# Reading the interface of a minibinder for a DUF433 protein

The target is a bacterial protein containing a DUF433 domain. Its binding site is a largely nonpolar surface formed by helices and a few loop residues.

Target sequence: MDHSTSKELMRRITHSPGKMAGRPTIRGLRFPVADVLELLASGMSTEHILIQHPLLEREDITAALFYAALVMKGKDY

Starting binder, 92 residues: RKIKEIIEVGKEKLKGNEELQLAFEGVVSYAMEAAGDEEDEEEEDEESEDEAEEIAAILLGMLERAAGRSSPERVEIFRLLIKIIIRALRNQ

The binder's helix 2 lies along the target's T62, L65, F66, A69 and M72. Its helix 4 also reaches M72 and covers the target's stretch from A34 to G43. Every structure and effect described here is a model's prediction, and none has been checked by experiment.

Each round makes one or two replacements in the parent sequence, the best binder so far.

## Round 1

Is the variant with E to D at position 76 predicted to bind worse than the parent sequence?

Result: No, it is about equivalent. The binder's E76 on helix 4 sits near the target's E38, another negative charge. The shorter D76 makes no consistent contact, so any repulsion it relieves seems minor.

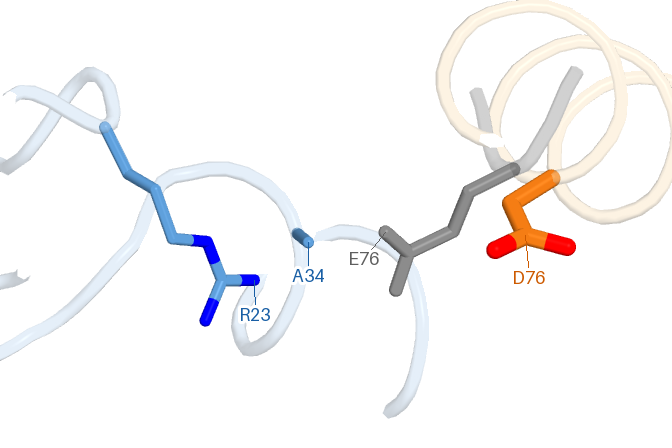
E to D at position 76 near the target's R23 and A34, with the old side chain gray, the new one orange and target residues blue. Each close-up shows one of several predicted models, with close polar atoms joined by dashes; the text counts only contacts that most of the models share.

## Round 2

What's the likely effect of L to F at position 80?

Result: Likely no real change in predicted binding. The binder's L80 rests against the target's A34, L37 and E38. F80 keeps these neighbors and adds A41, so the spot appears to accept a ring without rewarding it.

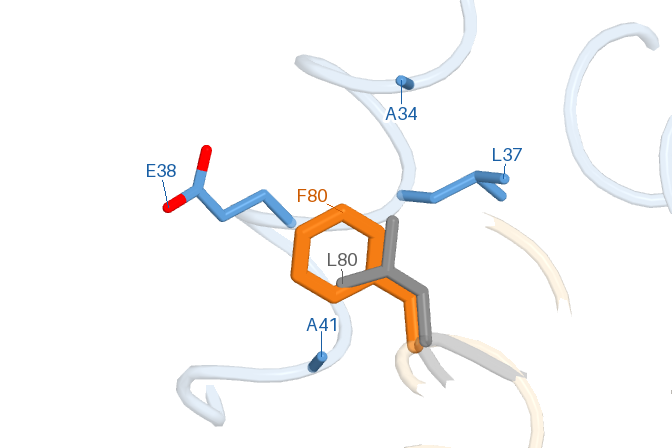
L to F at position 80, with the target's A34, L37, E38 and A41.

## Round 3

What happens to binding with E to P at position 18 and R to N at position 87?

Result: It is expected to stay put. P18 gives up E18's hydrogen bond to the backbone of the target's M1, and the binder's E19 loses its bond to the target's T62. N87 keeps R87's bond to the target's A41 backbone and adds one to L40. These contacts may matter little, or the changes may offset each other.

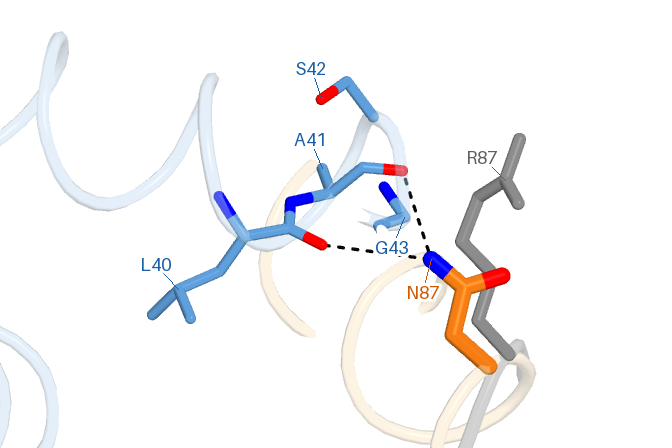
R to N at position 87, with the target's L40 through G43.

## Round 4

Do I to E at position 77 and L to I at position 81 make this a weaker binder?

Result: Yes, it is predicted to be far weaker, and the model cannot place it reliably. In the parent sequence, I77 touches the target's A68, V71 and M72, while L81 touches A68. A charge on this greasy patch is a plausible cause, though the different branching of I81 could also contribute.

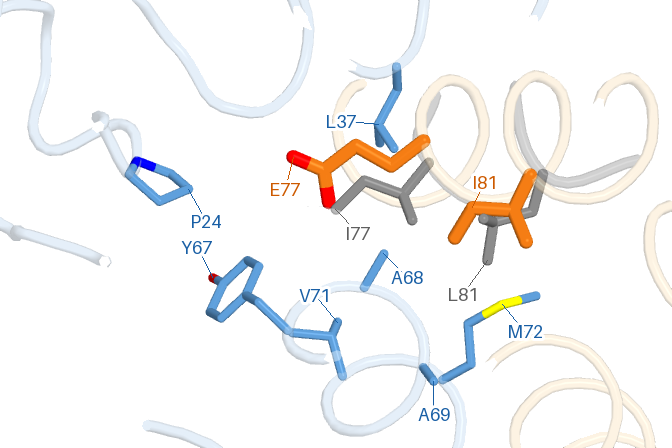
I to E at position 77 and L to I at position 81, near the target's A68, V71 and M72.

## Round 5

Is the variant with L to M at position 20 and R to Q at position 87 expected to bind worse?

Result: No, it is roughly equivalent. M20 meets the target's L65 just as L20 does. Q87 preserves the hydrogen bond to the target's A41 backbone while leaving S42 and G43. Both replacements keep much of the old chemistry, which may explain the tie.

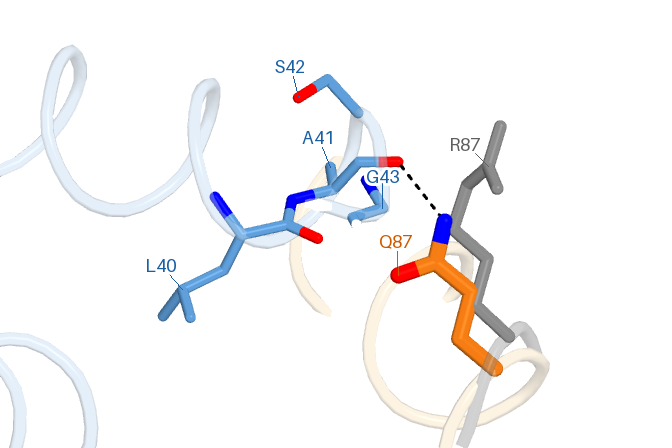
R to Q at position 87, with the target's L40 through G43.

## Round 6

What's the likely effect of Y to F at position 30?

Result: A gain in binding is predicted. Both rings lie against the target's M72 from helix 2, so the contacts alone do not explain it. Methionine pairs well with aromatic rings, and dropping the hydroxyl may suit these nonpolar surroundings. F30 joins the parent sequence.

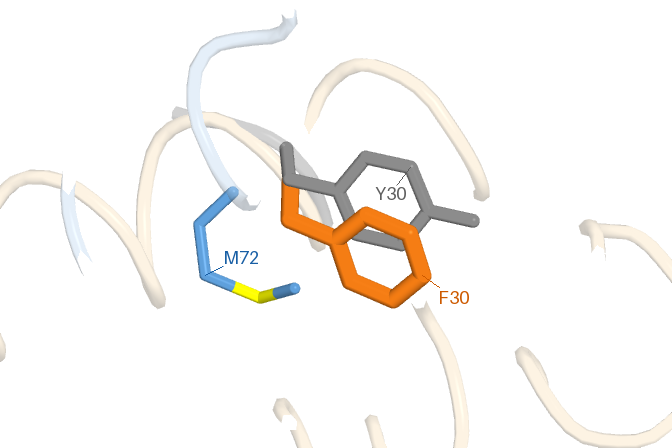
Y to F at position 30, beside the target's M72.

## Round 7

What happens to binding with S to I at position 29 and F to I at position 30?

Result: It is predicted to drop sharply. The binder shifts, and I30 meets the target's K73 instead of M72. S29 only grazes those two residues, and I29 finds no lasting partner. The binder's I77 also leaves M72, and its E25 loses a salt bridge to K73. Either replacement could be behind the shift.

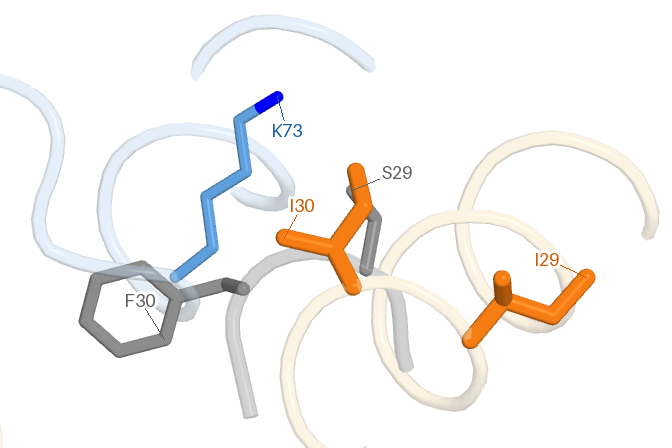
S to I at position 29 and F to I at position 30 near the target's K73, with the old binder overlaid on the new pose.

## Round 8

Do K to L at position 83 and R to Y at position 87 weaken the binder?

Result: No, predicted binding is essentially unchanged. L83 touches the target's A41 as K83 does. R87 lies by the target's S42 and G43, and Y87 hydrogen bonds to the G43 backbone. This end of helix 4 seems not to need its positive charges.

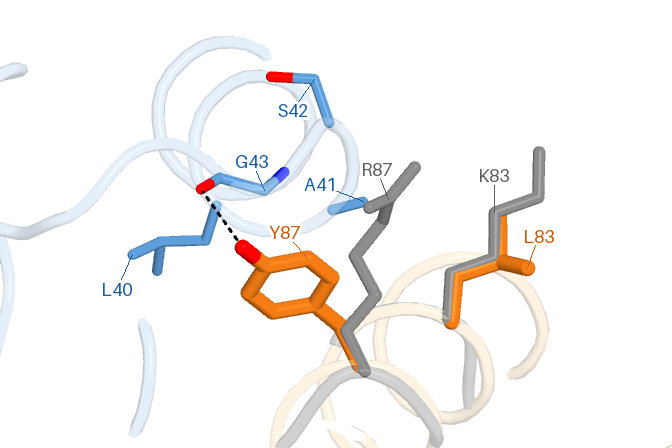
K to L at position 83 and R to Y at position 87, with the target's L40 through G43.

## Round 9

Is the variant with V to I at position 27 and F to S at position 30 predicted to bind worse?

Result: Yes, it is worse. I27 reaches the target's M72, which V27 only brushes, but the small S30 nearly loses touch with it. The binder's E19 and E25 also lose their polar links to the target's T62 and K73. One reading is that an extra carbon at 27 cannot make up for the missing ring.

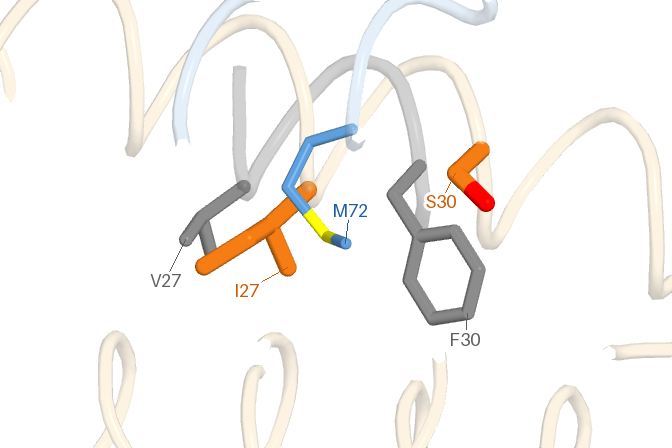
V to I at position 27 and F to S at position 30, beside the target's M72.

## Round 10

What's the likely effect of E to R at position 76?

Result: Computed binding changes very little. R76 turns the like-charge pairing with the target's E38 into a salt bridge, but it also approaches the target's positive R23. With both charges nearby, attraction and repulsion may cancel.

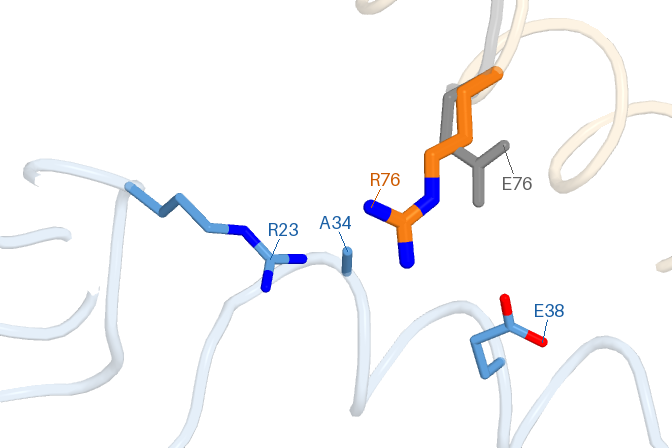
E to R at position 76, with the target's R23, A34 and E38.

## Round 11

What happens to binding with E to I at position 19 and L to M at position 20?

Result: It is expected to go up. E19 hydrogen bonds to the target's T62 and touches L65, whereas I19 trades that bond for nonpolar contact with L65 and F66. M20 reaches the target's L65, which L20 no longer holds steadily in this parent sequence. Fuller coverage of the hydrophobic patch probably helps, though neither replacement is tested alone. Both are carried forward.

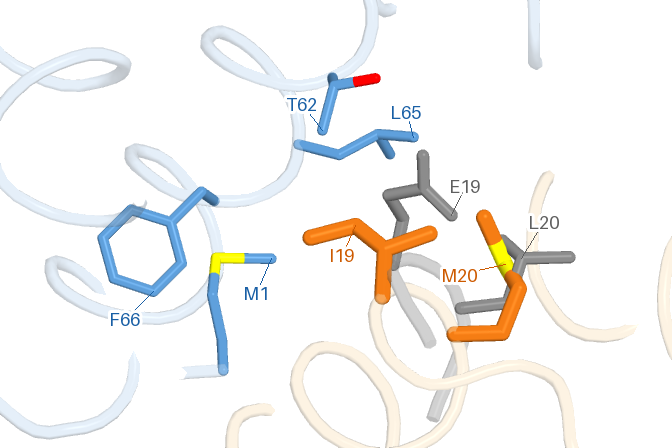
E to I at position 19 and L to M at position 20, with the target's M1, T62, L65 and F66.

## Round 12

Does L to H at position 80 make this a weaker binder?

Result: No, binding is expected to stay about the same. H80 lies against the target's L37 and E38, like L80, and the binder's E76 no longer sits close to E38. Together with round 2, this suggests that position 80 accepts both polar and nonpolar rings.

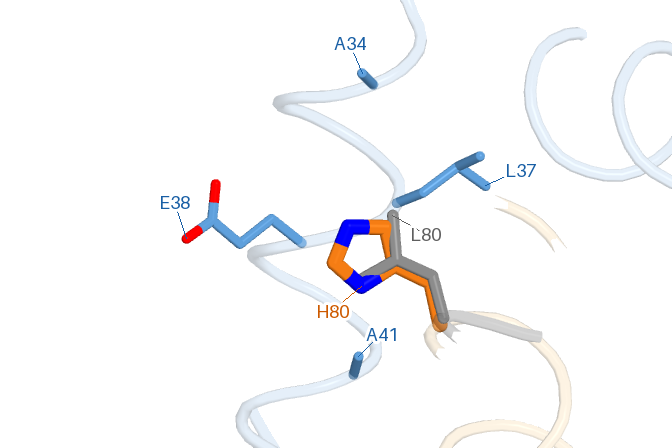
L to H at position 80, with the target's A34, L37, E38 and A41.

## Round 13

Is the variant with F to I at position 30 predicted to bind worse than the parent sequence?

Result: Yes, much worse. I30 still touches the target's M72, so the contacts do not account for the loss. Because this replacement comes alone, it shows that hydrophobicity is not enough here in the model. A flat ring may fit against methionine in a way that a branched chain cannot.

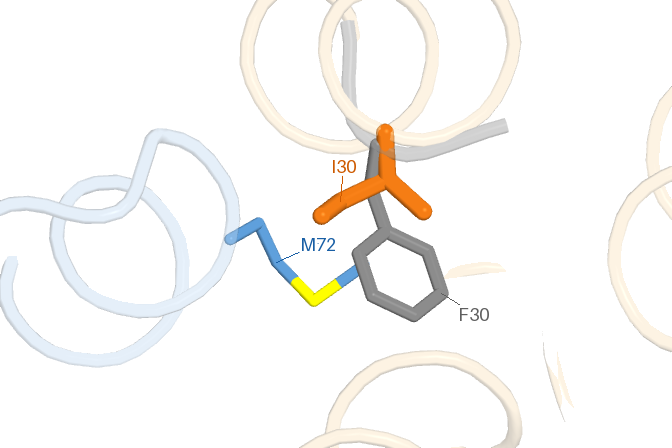
F to I at position 30, beside the target's M72.

## Round 14

What's the likely effect of A to V at position 23?

Result: Binding is predicted to be stronger. The binder's A23 makes only glancing contact with the target's A69. V23 reaches the target's L65, while the binder's M20 lets go of it. Two added methyl groups plausibly fill spare room beneath helix 2. V23 enters the parent sequence.

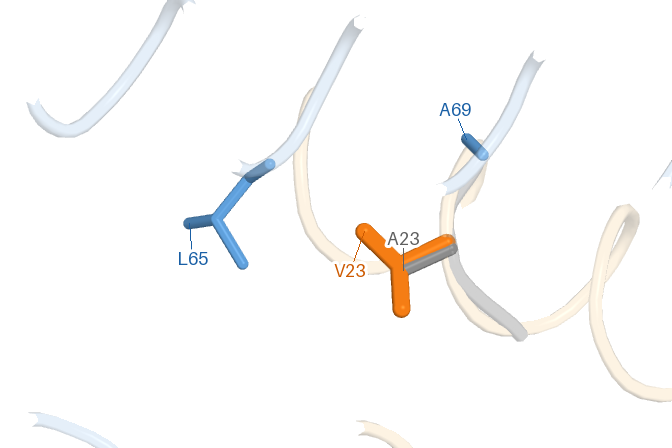
A to V at position 23, with the target's L65 and A69.

## Round 15

What happens to binding with L to R at position 80 and I to E at position 84?

Result: It is predicted to fall steeply, with no dependable model of the complex. In the parent sequence, L80 covers the target's L37 and E38, and I84 nestles among L37, L40, A41 and L65. Given the tolerance seen at 80, a charge at 84 is the stronger suspect, but the pair does not separate them.

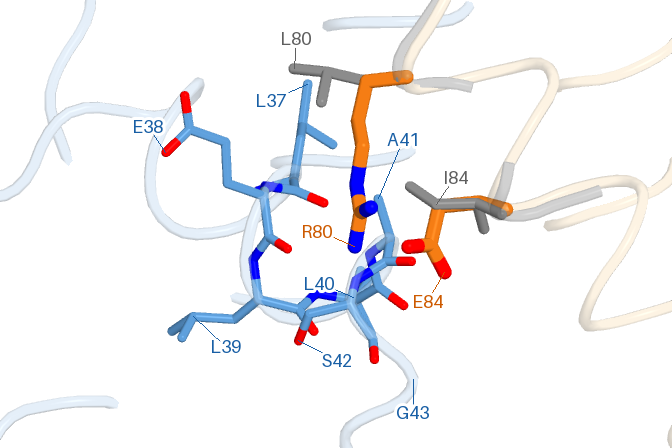
L to R at position 80 and I to E at position 84 near the target's L37 through G43, with the variant overlaid on the earlier pose.

## Round 16

Do E to R at position 18 and I to P at position 77 weaken the binder?

Result: Yes, the predicted loss is large. R18 still touches the target's M1 but lacks E18's hydrogen bond. P77 leaves the target's A68 and scarcely reaches M72, and the binder's R74 loses its bonds to the target's V71 and M72 backbone. Proline may distort helix 4, although R18 could share the blame.

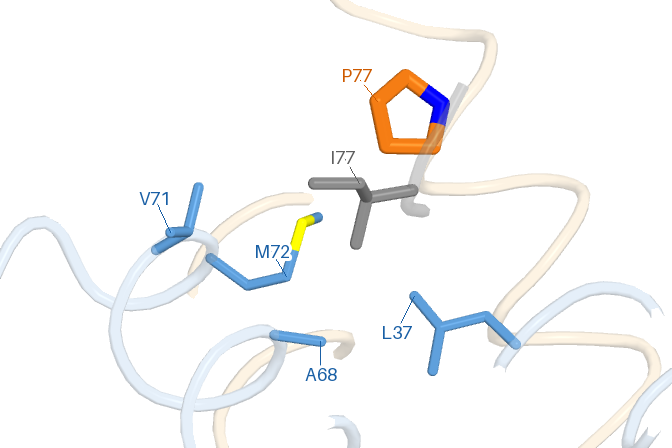
I to P at position 77, with the target's L37, A68, V71 and M72.

## Round 17

Is the variant with E to D at position 18 and V to F at position 23 expected to bind worse?

Result: Yes, far worse, and its placement on the target is uncertain. In the parent sequence, E18 bonds to the target's M1 and V23 sits against L65. Since round 3 loses that bond harmlessly, crowding by the bulky F23 is the likelier explanation, though it is not isolated.

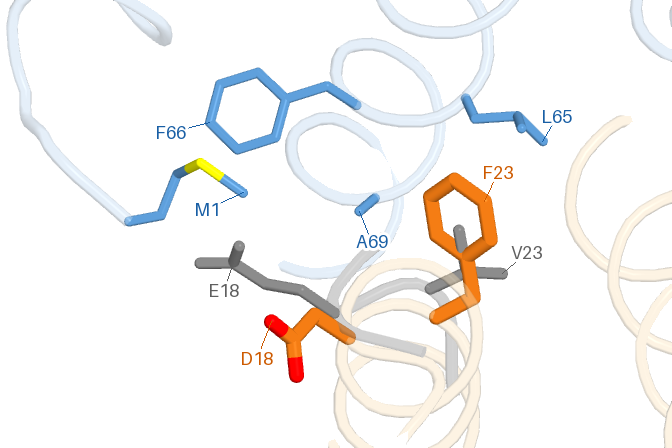
E to D at position 18 and V to F at position 23, with the target's M1, L65, F66 and A69.

## The final design

The best design comes from round 14. It carries E to I at position 19, L to M at position 20, A to V at position 23 and Y to F at position 30, all on helix 2. It is predicted to bind far better than the starting binder, with a confidently modelled interface.

Final sequence: RKIKEIIEVGKEKLKGNEIMQLVFEGVVSFAMEAAGDEEDEEEEDEESEDEAEEIAAILLGMLERAAGRSSPERVEIFRLLIKIIIRALRNQ

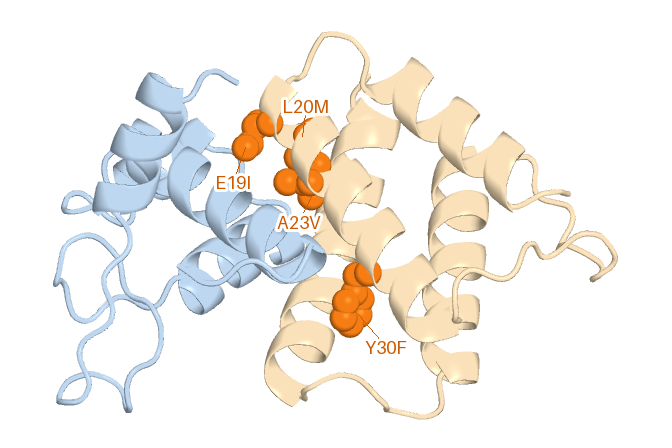
The final complex, with the target pale blue, the binder pale orange and the changed side chains as orange spheres.

## What this target wants

The predictions favor well-fitted nonpolar side chains over two parts of the target. At its M72, they favor an aromatic ring at binder position 30, with F ahead of Y. Around its L65 and F66, they favor V at binder position 23 and the pairing of I19 with M20.

On helix 4, they favor keeping I77 and L81 against the target's A68 and M72, and I84 against its L37, L40, A41 and L65, though this evidence comes from paired replacements. Binder positions 76, 80, 83 and 87 accept some variety, with no predicted gain even from a new salt bridge.

The predictions argue most directly against I at position 30. With less certainty, they also discourage S at 30, a bulky ring at 23, a negative charge at 77 or 84, and proline at 77.